Design review of an antibody Fv against a bacterial DUF5615 domain-containing protein

The target was a bacterial DUF5615 domain-containing protein, or one domain of it: MKLLFDENISYRVAKKLEPVTECLHVSRSGLKMPAKDAQIWNFAKKNNYIIVTFDEDFEDMSNLYGFPPKVILLRFGNSSTQELVEKLTFKLPEIKQFYDSEVYGLLEMF

The starting antibody Fv was: VH: QVQLVQSGAEVKKPGASVKVSCKASGYTSTRYYMHWVRQAPGQGLEWMGYIDHYDGGTKYNEKFKGKATMTSDTSASTAYMELSSLRSDDTAVYYCARSKRRSRRLPYWGQGTTVTVSS VL: DIVMTQSPSTLSASVGDRVTITCKASQSISDLLAWYQQKPGKAPKLLISDAEDLESGVPSRFSGSGSGTEFTLTISSLQPDDFATYFCQQRKEDPLTFGQGTKLEIK

All structures and outcomes here were predicted by computation, and none was measured in an assay.

The variant with light-chain E52→D and D53→H (numbering is sequential along each chain) showed a large loss in predicted affinity against the starting design. Light-chain E52 had rested against target R12, while light-chain D53 had formed a salt bridge with that arginine and a hydrogen bond with target S10. The variant could not be placed reliably on the target. Shortening one acid and removing the other may have left R12 poorly paired. The starting design remained the current lead.

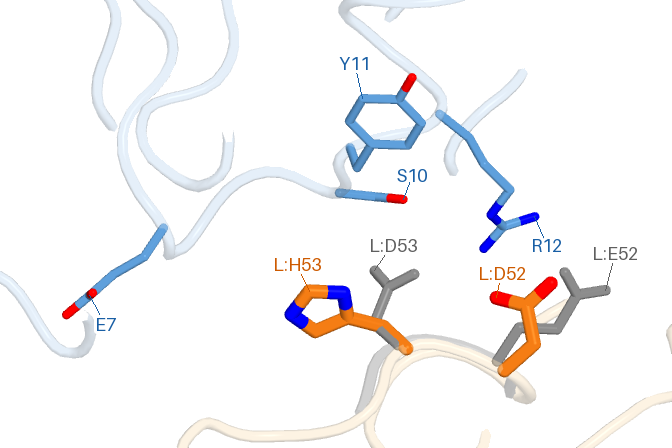
Light-chain E52→D and D53→H are overlaid on the earlier pose near target S10, Y11 and R12, with old side chains gray, new ones orange and target residues blue. The close-ups each come from a single predicted structure, whose polar contacts are dashed; the text goes by what most predictions agree on, which may be fewer bonds.

For heavy-chain L106→R with light-chain S30→K, the model indicated improved binding. Light-chain S30 had only grazed target S80, whereas the lysine lay against target S80 and E83 and formed a salt bridge with E83. Heavy-chain position 106 made no stable contact with either side chain. The new charge pair was the likelier explanation, although the mutations were not separated. Both were carried into the current lead.

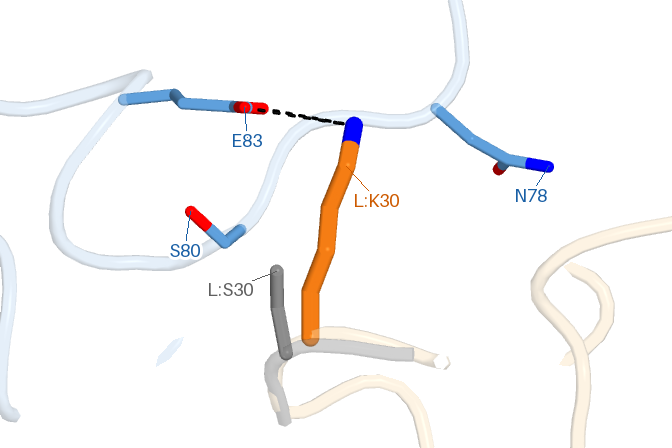
Light-chain S30→K is shown with target N78, S80 and E83.

Light-chain K30→R was flagged in the prediction as probably looser than the current lead. Arginine kept the contacts with target S80 and E83, including the salt bridge, and added a hydrogen bond to the backbone of target N78. The contacts did not explain the loss, and lysine stayed.

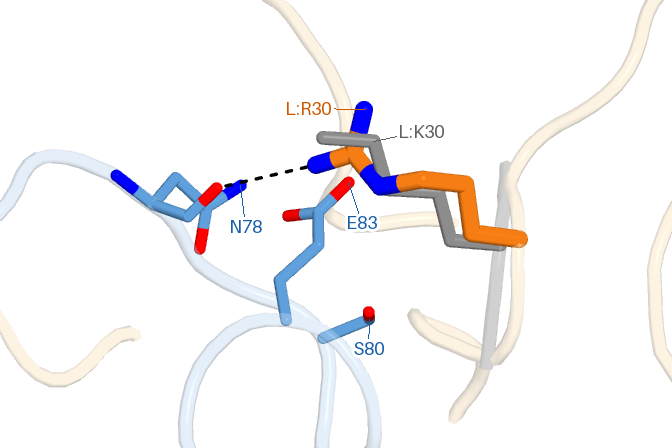
Light-chain K30→R is shown with target N78, S80 and E83.

The light-chain D31→L variant gave a large loss in predicted affinity. The aspartate had paired with target R12, touched target S80 and hydrogen-bonded to both the backbone and side chain of target T81. With leucine, no dependable pose emerged. Leucine has a similar branched shape but no charge or hydrogen-bonding group, which suggested that this site depended on polar chemistry.

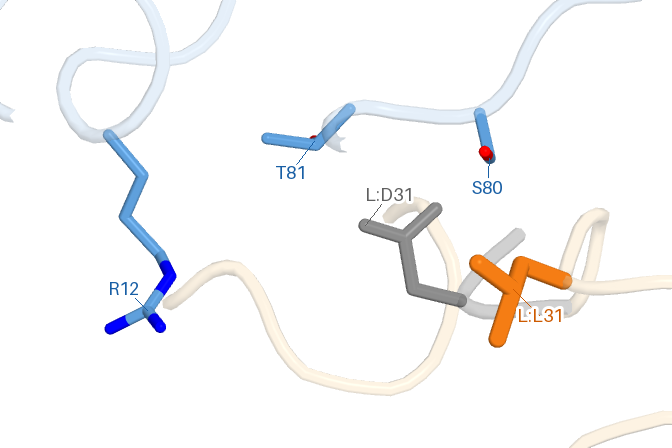
Light-chain D31→L is shown with target R12, S80 and T81.

Modelling heavy-chain R105→D indicated impaired binding. The arginine had only brushed target E7 and N8, and the aspartate made no lasting contact. Such light contact explained little, though putting a negative charge near target E7 may have been unfavorable.

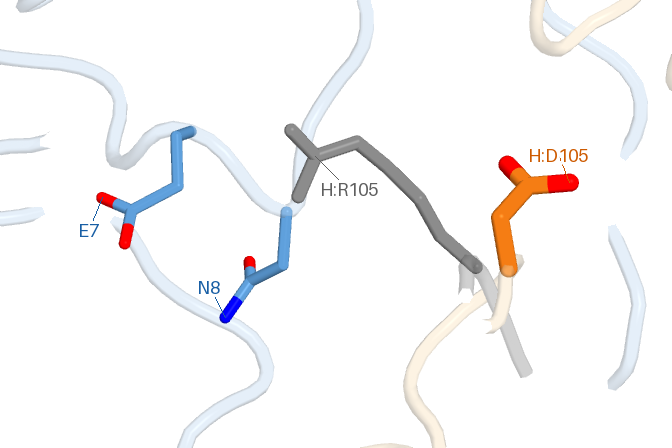
Heavy-chain R105→D is shown with target E7 and N8.

Heavy-chain R31→E with light-chain K30→N was predicted to bind far more loosely than the current lead. Heavy-chain R31 had formed salt bridges with target E56 and D60, whereas the glutamate faced the like charges of target E56, E59 and D60. Light-chain N30 still touched target S80 but lost E83, and light-chain D31 no longer rested on target S80. Repulsion at the acidic patch and the missing salt bridges could both have contributed.

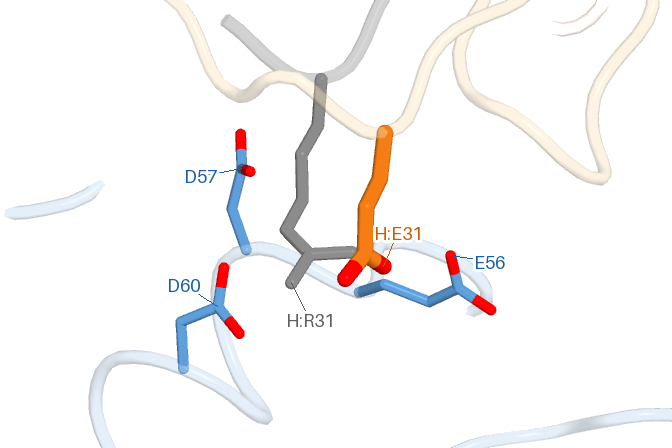
Heavy-chain R31→E is shown with target E56, D57 and D60.

The variant with light-chain E52→D alone showed a large loss in predicted affinity. In the current lead, the glutamate lay against target R12 and formed a salt bridge with it, but the shorter aspartate scarcely reached it. Target R12 also lost its salt bridge with light-chain D31 and its hydrogen bond with the backbone of light-chain D50. Because charge was unchanged, the reach of glutamate appeared to hold this network together. This mutation could by itself have accounted for the earlier result with light-chain D53→H.

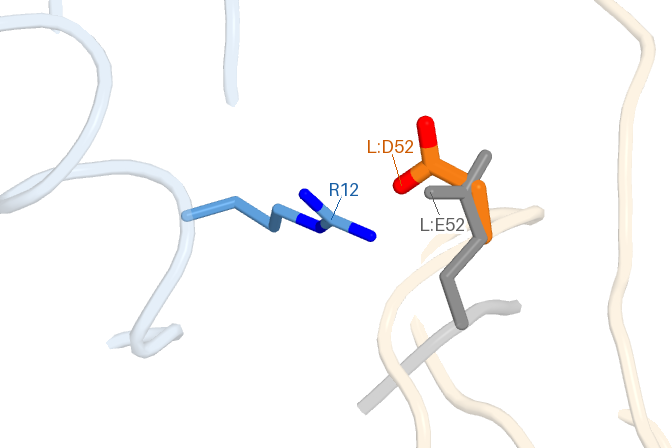
Light-chain E52→D is shown with target R12.

For heavy-chain K100→R with light-chain D31→Y, the model indicated severely impaired binding. Heavy-chain K100 had formed salt bridges with target D37, D55 and D57, and light-chain D31 had engaged target R12, S80 and T81. The variant had no trustworthy pose. The earlier leucine result cast suspicion on losing the aspartate, and the effect of the bulkier positive side chain at heavy-chain position 100 remained unknown.

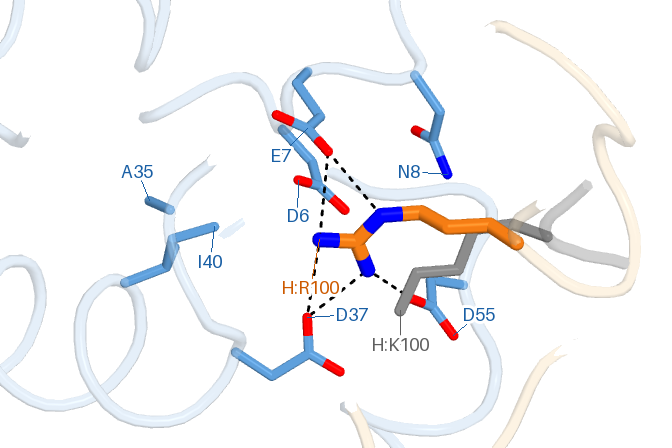
Heavy-chain K100→R is shown with target residues including E7, N8, D37 and D55.

Heavy-chain R31→Y was flagged in the prediction as probably tighter than the current lead. Tyrosine gave up the salt bridges with target E56 and D60, but lay across target E56, D57 and D60 and hydrogen-bonded to D60. Heavy-chain K100 also lost its salt bridge with target D37. The broad ring and its hydroxyl apparently suited this acidic helix better than a flexible positive side chain, while avoiding the repulsion that glutamate had faced. The mutation joined the current lead.

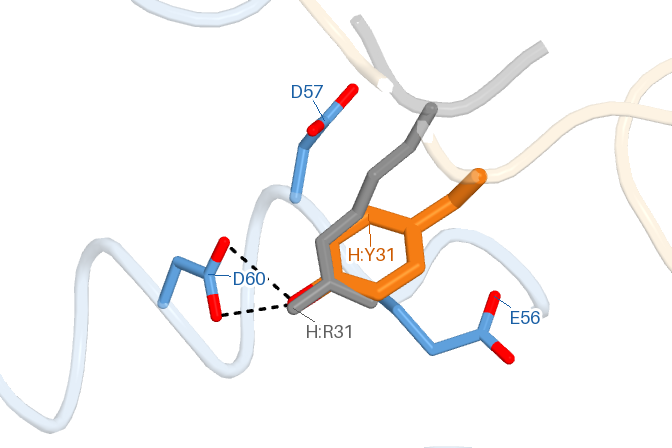
Heavy-chain R31→Y is shown with target E56, D57 and D60.

The variant with heavy-chain Y33→E and S99→T showed a gain in predicted affinity. Neither position contacted the target consistently before or after, but the contacts of CDR-H3 changed. Heavy-chain R102 gained a hydrogen bond to the backbone of target R75, while heavy-chain S103 bonded to the backbone of target N8 and settled against target F54. Heavy-chain R105 lost its hydrogen bond to target N8, and light-chain D53 lost its packing against target S10. The benefit was plausibly an indirect effect on how the loop sat, and could not be assigned to either mutation alone. Both were carried forward.

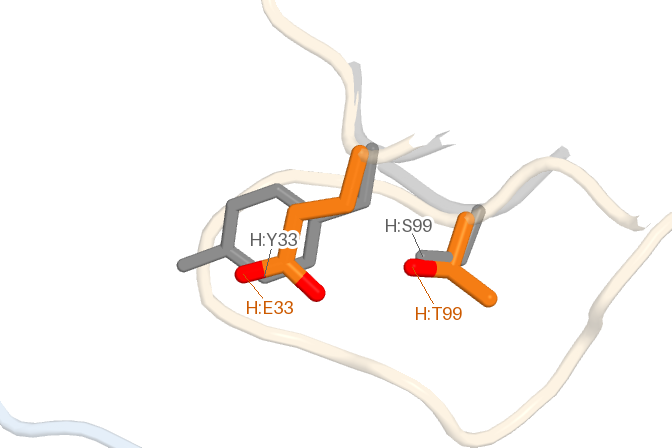
Heavy-chain Y33→E and S99→T are shown, with no target residue near enough to draw.

Modelling heavy-chain R102→N with R105→L indicated impaired binding. Heavy-chain R102 had lain against target F54 and R75 and bonded to the R75 backbone, despite the like charges. Asparagine stayed against target F54 and hydrogen-bonded to its backbone and to target E56, but lost R75. Leucine at heavy-chain position 105 kept target N8 and lost S10. Elsewhere, heavy-chain R106 gained a hydrogen bond to the target E7 backbone, and the light-chain K92 backbone lost its bond to target N78. The reach of the arginines may have been worth more than the new bonds and the relief of repulsion.

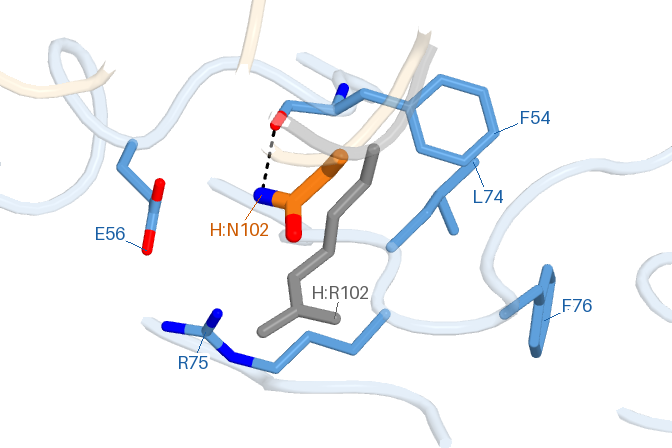
Heavy-chain R102→N is shown with target residues including F54, E56 and R75.

Heavy-chain D55→N with R106→L was computed to be probably looser than the current lead. Heavy-chain position 55 had no persistent target contact in either form. Heavy-chain R106 by now rested against target E7, and returning to leucine removed that contact. Heavy-chain R102 also lost its packing and hydrogen bond with target R75, and heavy-chain S103 lost its bond to target N8. New contacts from heavy-chain R105 to target N8 and from light-chain D53 to target S10 apparently did not compensate.

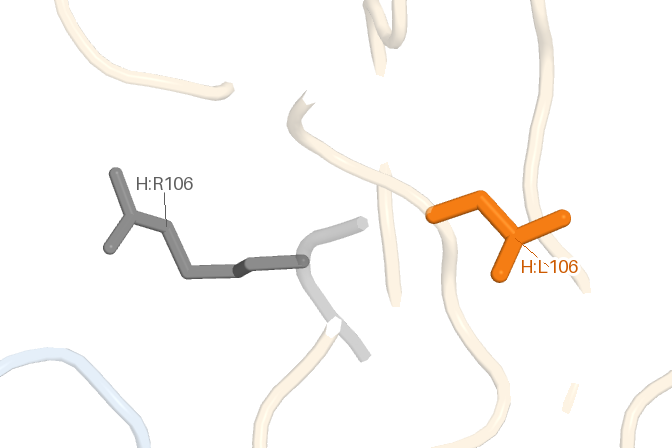
Heavy-chain R106→L is shown with the old binder overlaid on the new pose and no target residue near enough to draw.

The variant with heavy-chain Y31→R and light-chain R91→L showed a loss in predicted affinity. The restored heavy-chain arginine formed salt bridges with target E56, E59 and D60, but lacked the tyrosine's packing against D57 and D60. Light-chain L91 kept its backbone hydrogen bond to target N78 but could not make the side-chain bond. Heavy-chain R105 left target S10, while heavy-chain R106 gained a bond to the target E7 backbone. The result agreed with the earlier preference for tyrosine, although the light-chain mutation may have shared the cost.

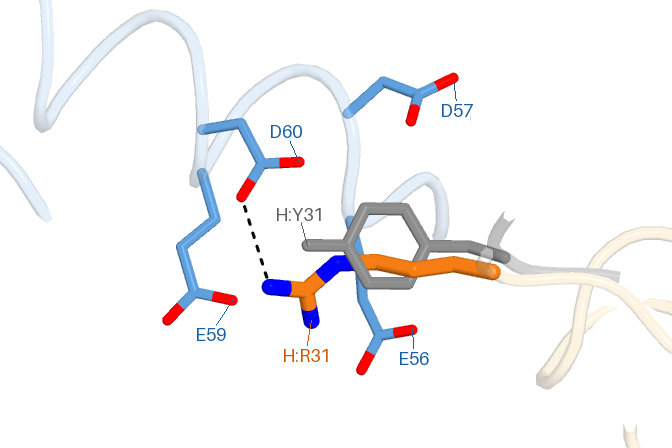
Heavy-chain Y31→R is shown with target E56, D57, E59 and D60.

For heavy-chain R102→S with S103→M, the model indicated greatly impaired binding. Both original residues had touched target F54, with the arginine bonding to the backbone of target R75 and the serine to that of target N8. The variant's placement was too uncertain for its contacts to be read. Shrinking one side chain may have left a gap, while enlarging its neighbor may have crowded the loop.

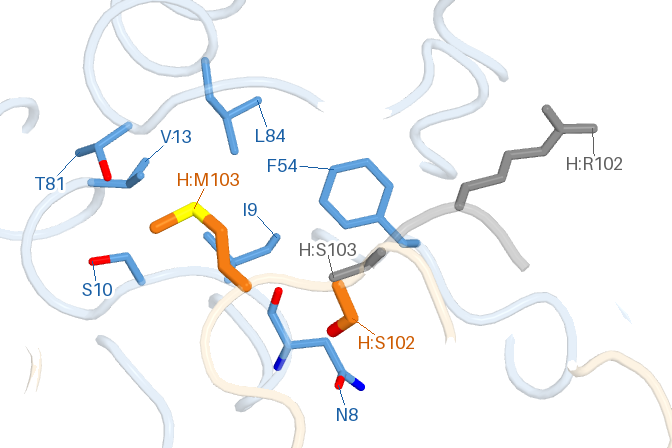
Heavy-chain R102→S and S103→M are overlaid on the earlier pose near target residues including N8, I9, S10 and F54.

Heavy-chain R106→L with light-chain R91→K was flagged in the prediction as probably looser than the current lead. The leucine again lost contact with target E7. The lysine preserved the charge but kept only the backbone hydrogen bond to target N78. Heavy-chain R105 gained a bond to target N8, and light-chain D53 and S56 came to rest against target S10 and M33, respectively. As in the other variant that restored this leucine, heavy-chain R102 lost its hold on target R75 and heavy-chain S103 its bond to target N8. The repetition suggested that heavy-chain R106 helped seat the loop, though no variant isolated it.

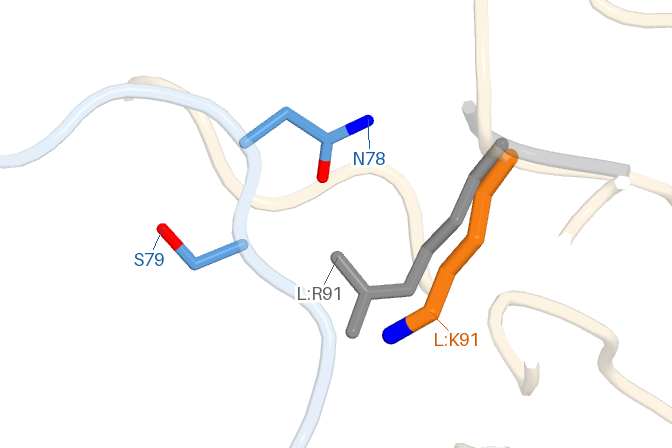
Light-chain R91→K is shown with target N78 and S79.

The variant with light-chain L32→T and D50→S showed a loss in predicted affinity. Threonine still touched target S80, and serine retained the backbone hydrogen bond to target R12. The contact that disappeared was elsewhere, between heavy-chain K100 and target N8. The local contacts did not explain the result, although less negative charge near target R12 was a possible cause. Neither mutation was kept.

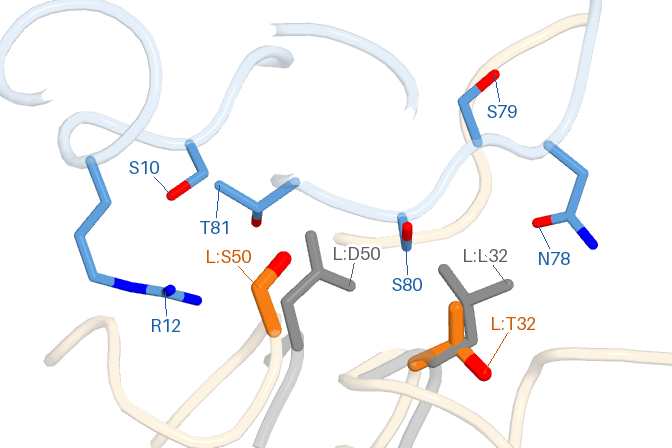
Light-chain L32→T and D50→S are shown with target residues including S10, R12, N78 and S80.

The best design overall carried heavy-chain R31→Y, Y33→E, S99→T and L106→R together with light-chain S30→K. Its interface was modelled with confidence, and it was predicted to bind far better than the starting design.

Its sequence was: VH: QVQLVQSGAEVKKPGASVKVSCKASGYTSTYYEMHWVRQAPGQGLEWMGYIDHYDGGTKYNEKFKGKATMTSDTSASTAYMELSSLRSDDTAVYYCARTKRRSRRRPYWGQGTTVTVSS VL: DIVMTQSPSTLSASVGDRVTITCKASQSIKDLLAWYQQKPGKAPKLLISDAEDLESGVPSRFSGSGSGTEFTLTISSLQPDDFATYFCQQRKEDPLTFGQGTKLEIK

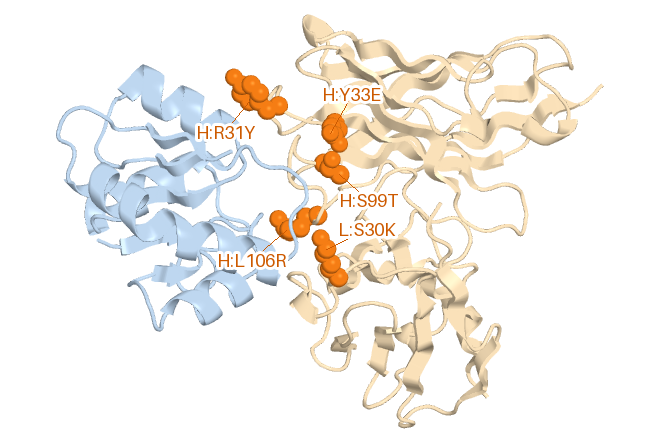
The whole final complex is shown with the target pale blue, the binder pale orange and the side chains that differ from the start as orange spheres.

On the light chain, the predictions favored acidic side chains around target R12. The clearest cases were glutamate at light-chain position 52, where even aspartate was very costly, and aspartate at light-chain position 31, which also bonded to target T81. Light-chain D50 and D53 belonged to the same network but were changed only in pairs. Lysine was preferred to arginine at light-chain position 30, facing target E83. Arginine at light-chain position 91 supplied a side-chain bond to target N78 that neither leucine nor lysine reproduced.

On the heavy chain, the predictions favored tyrosine at position 31, lying across target E56, D57 and D60. They also favored a positive CDR-H3, with heavy-chain K100 and R101 paired with target D55 and E56, and heavy-chain R105 and R106 beside target E7, N8 and S10. The long heavy-chain R102 and small S103 sat against target F54, perhaps supported indirectly by heavy-chain E33 and T99, though that evidence came from paired mutations. The changes to avoid, by these predictions, were shortening or removing the acids near target R12, placing acids at heavy-chain positions 31 or 105, trimming the CDR-H3 arginines, and treating side chains of the same charge as interchangeable.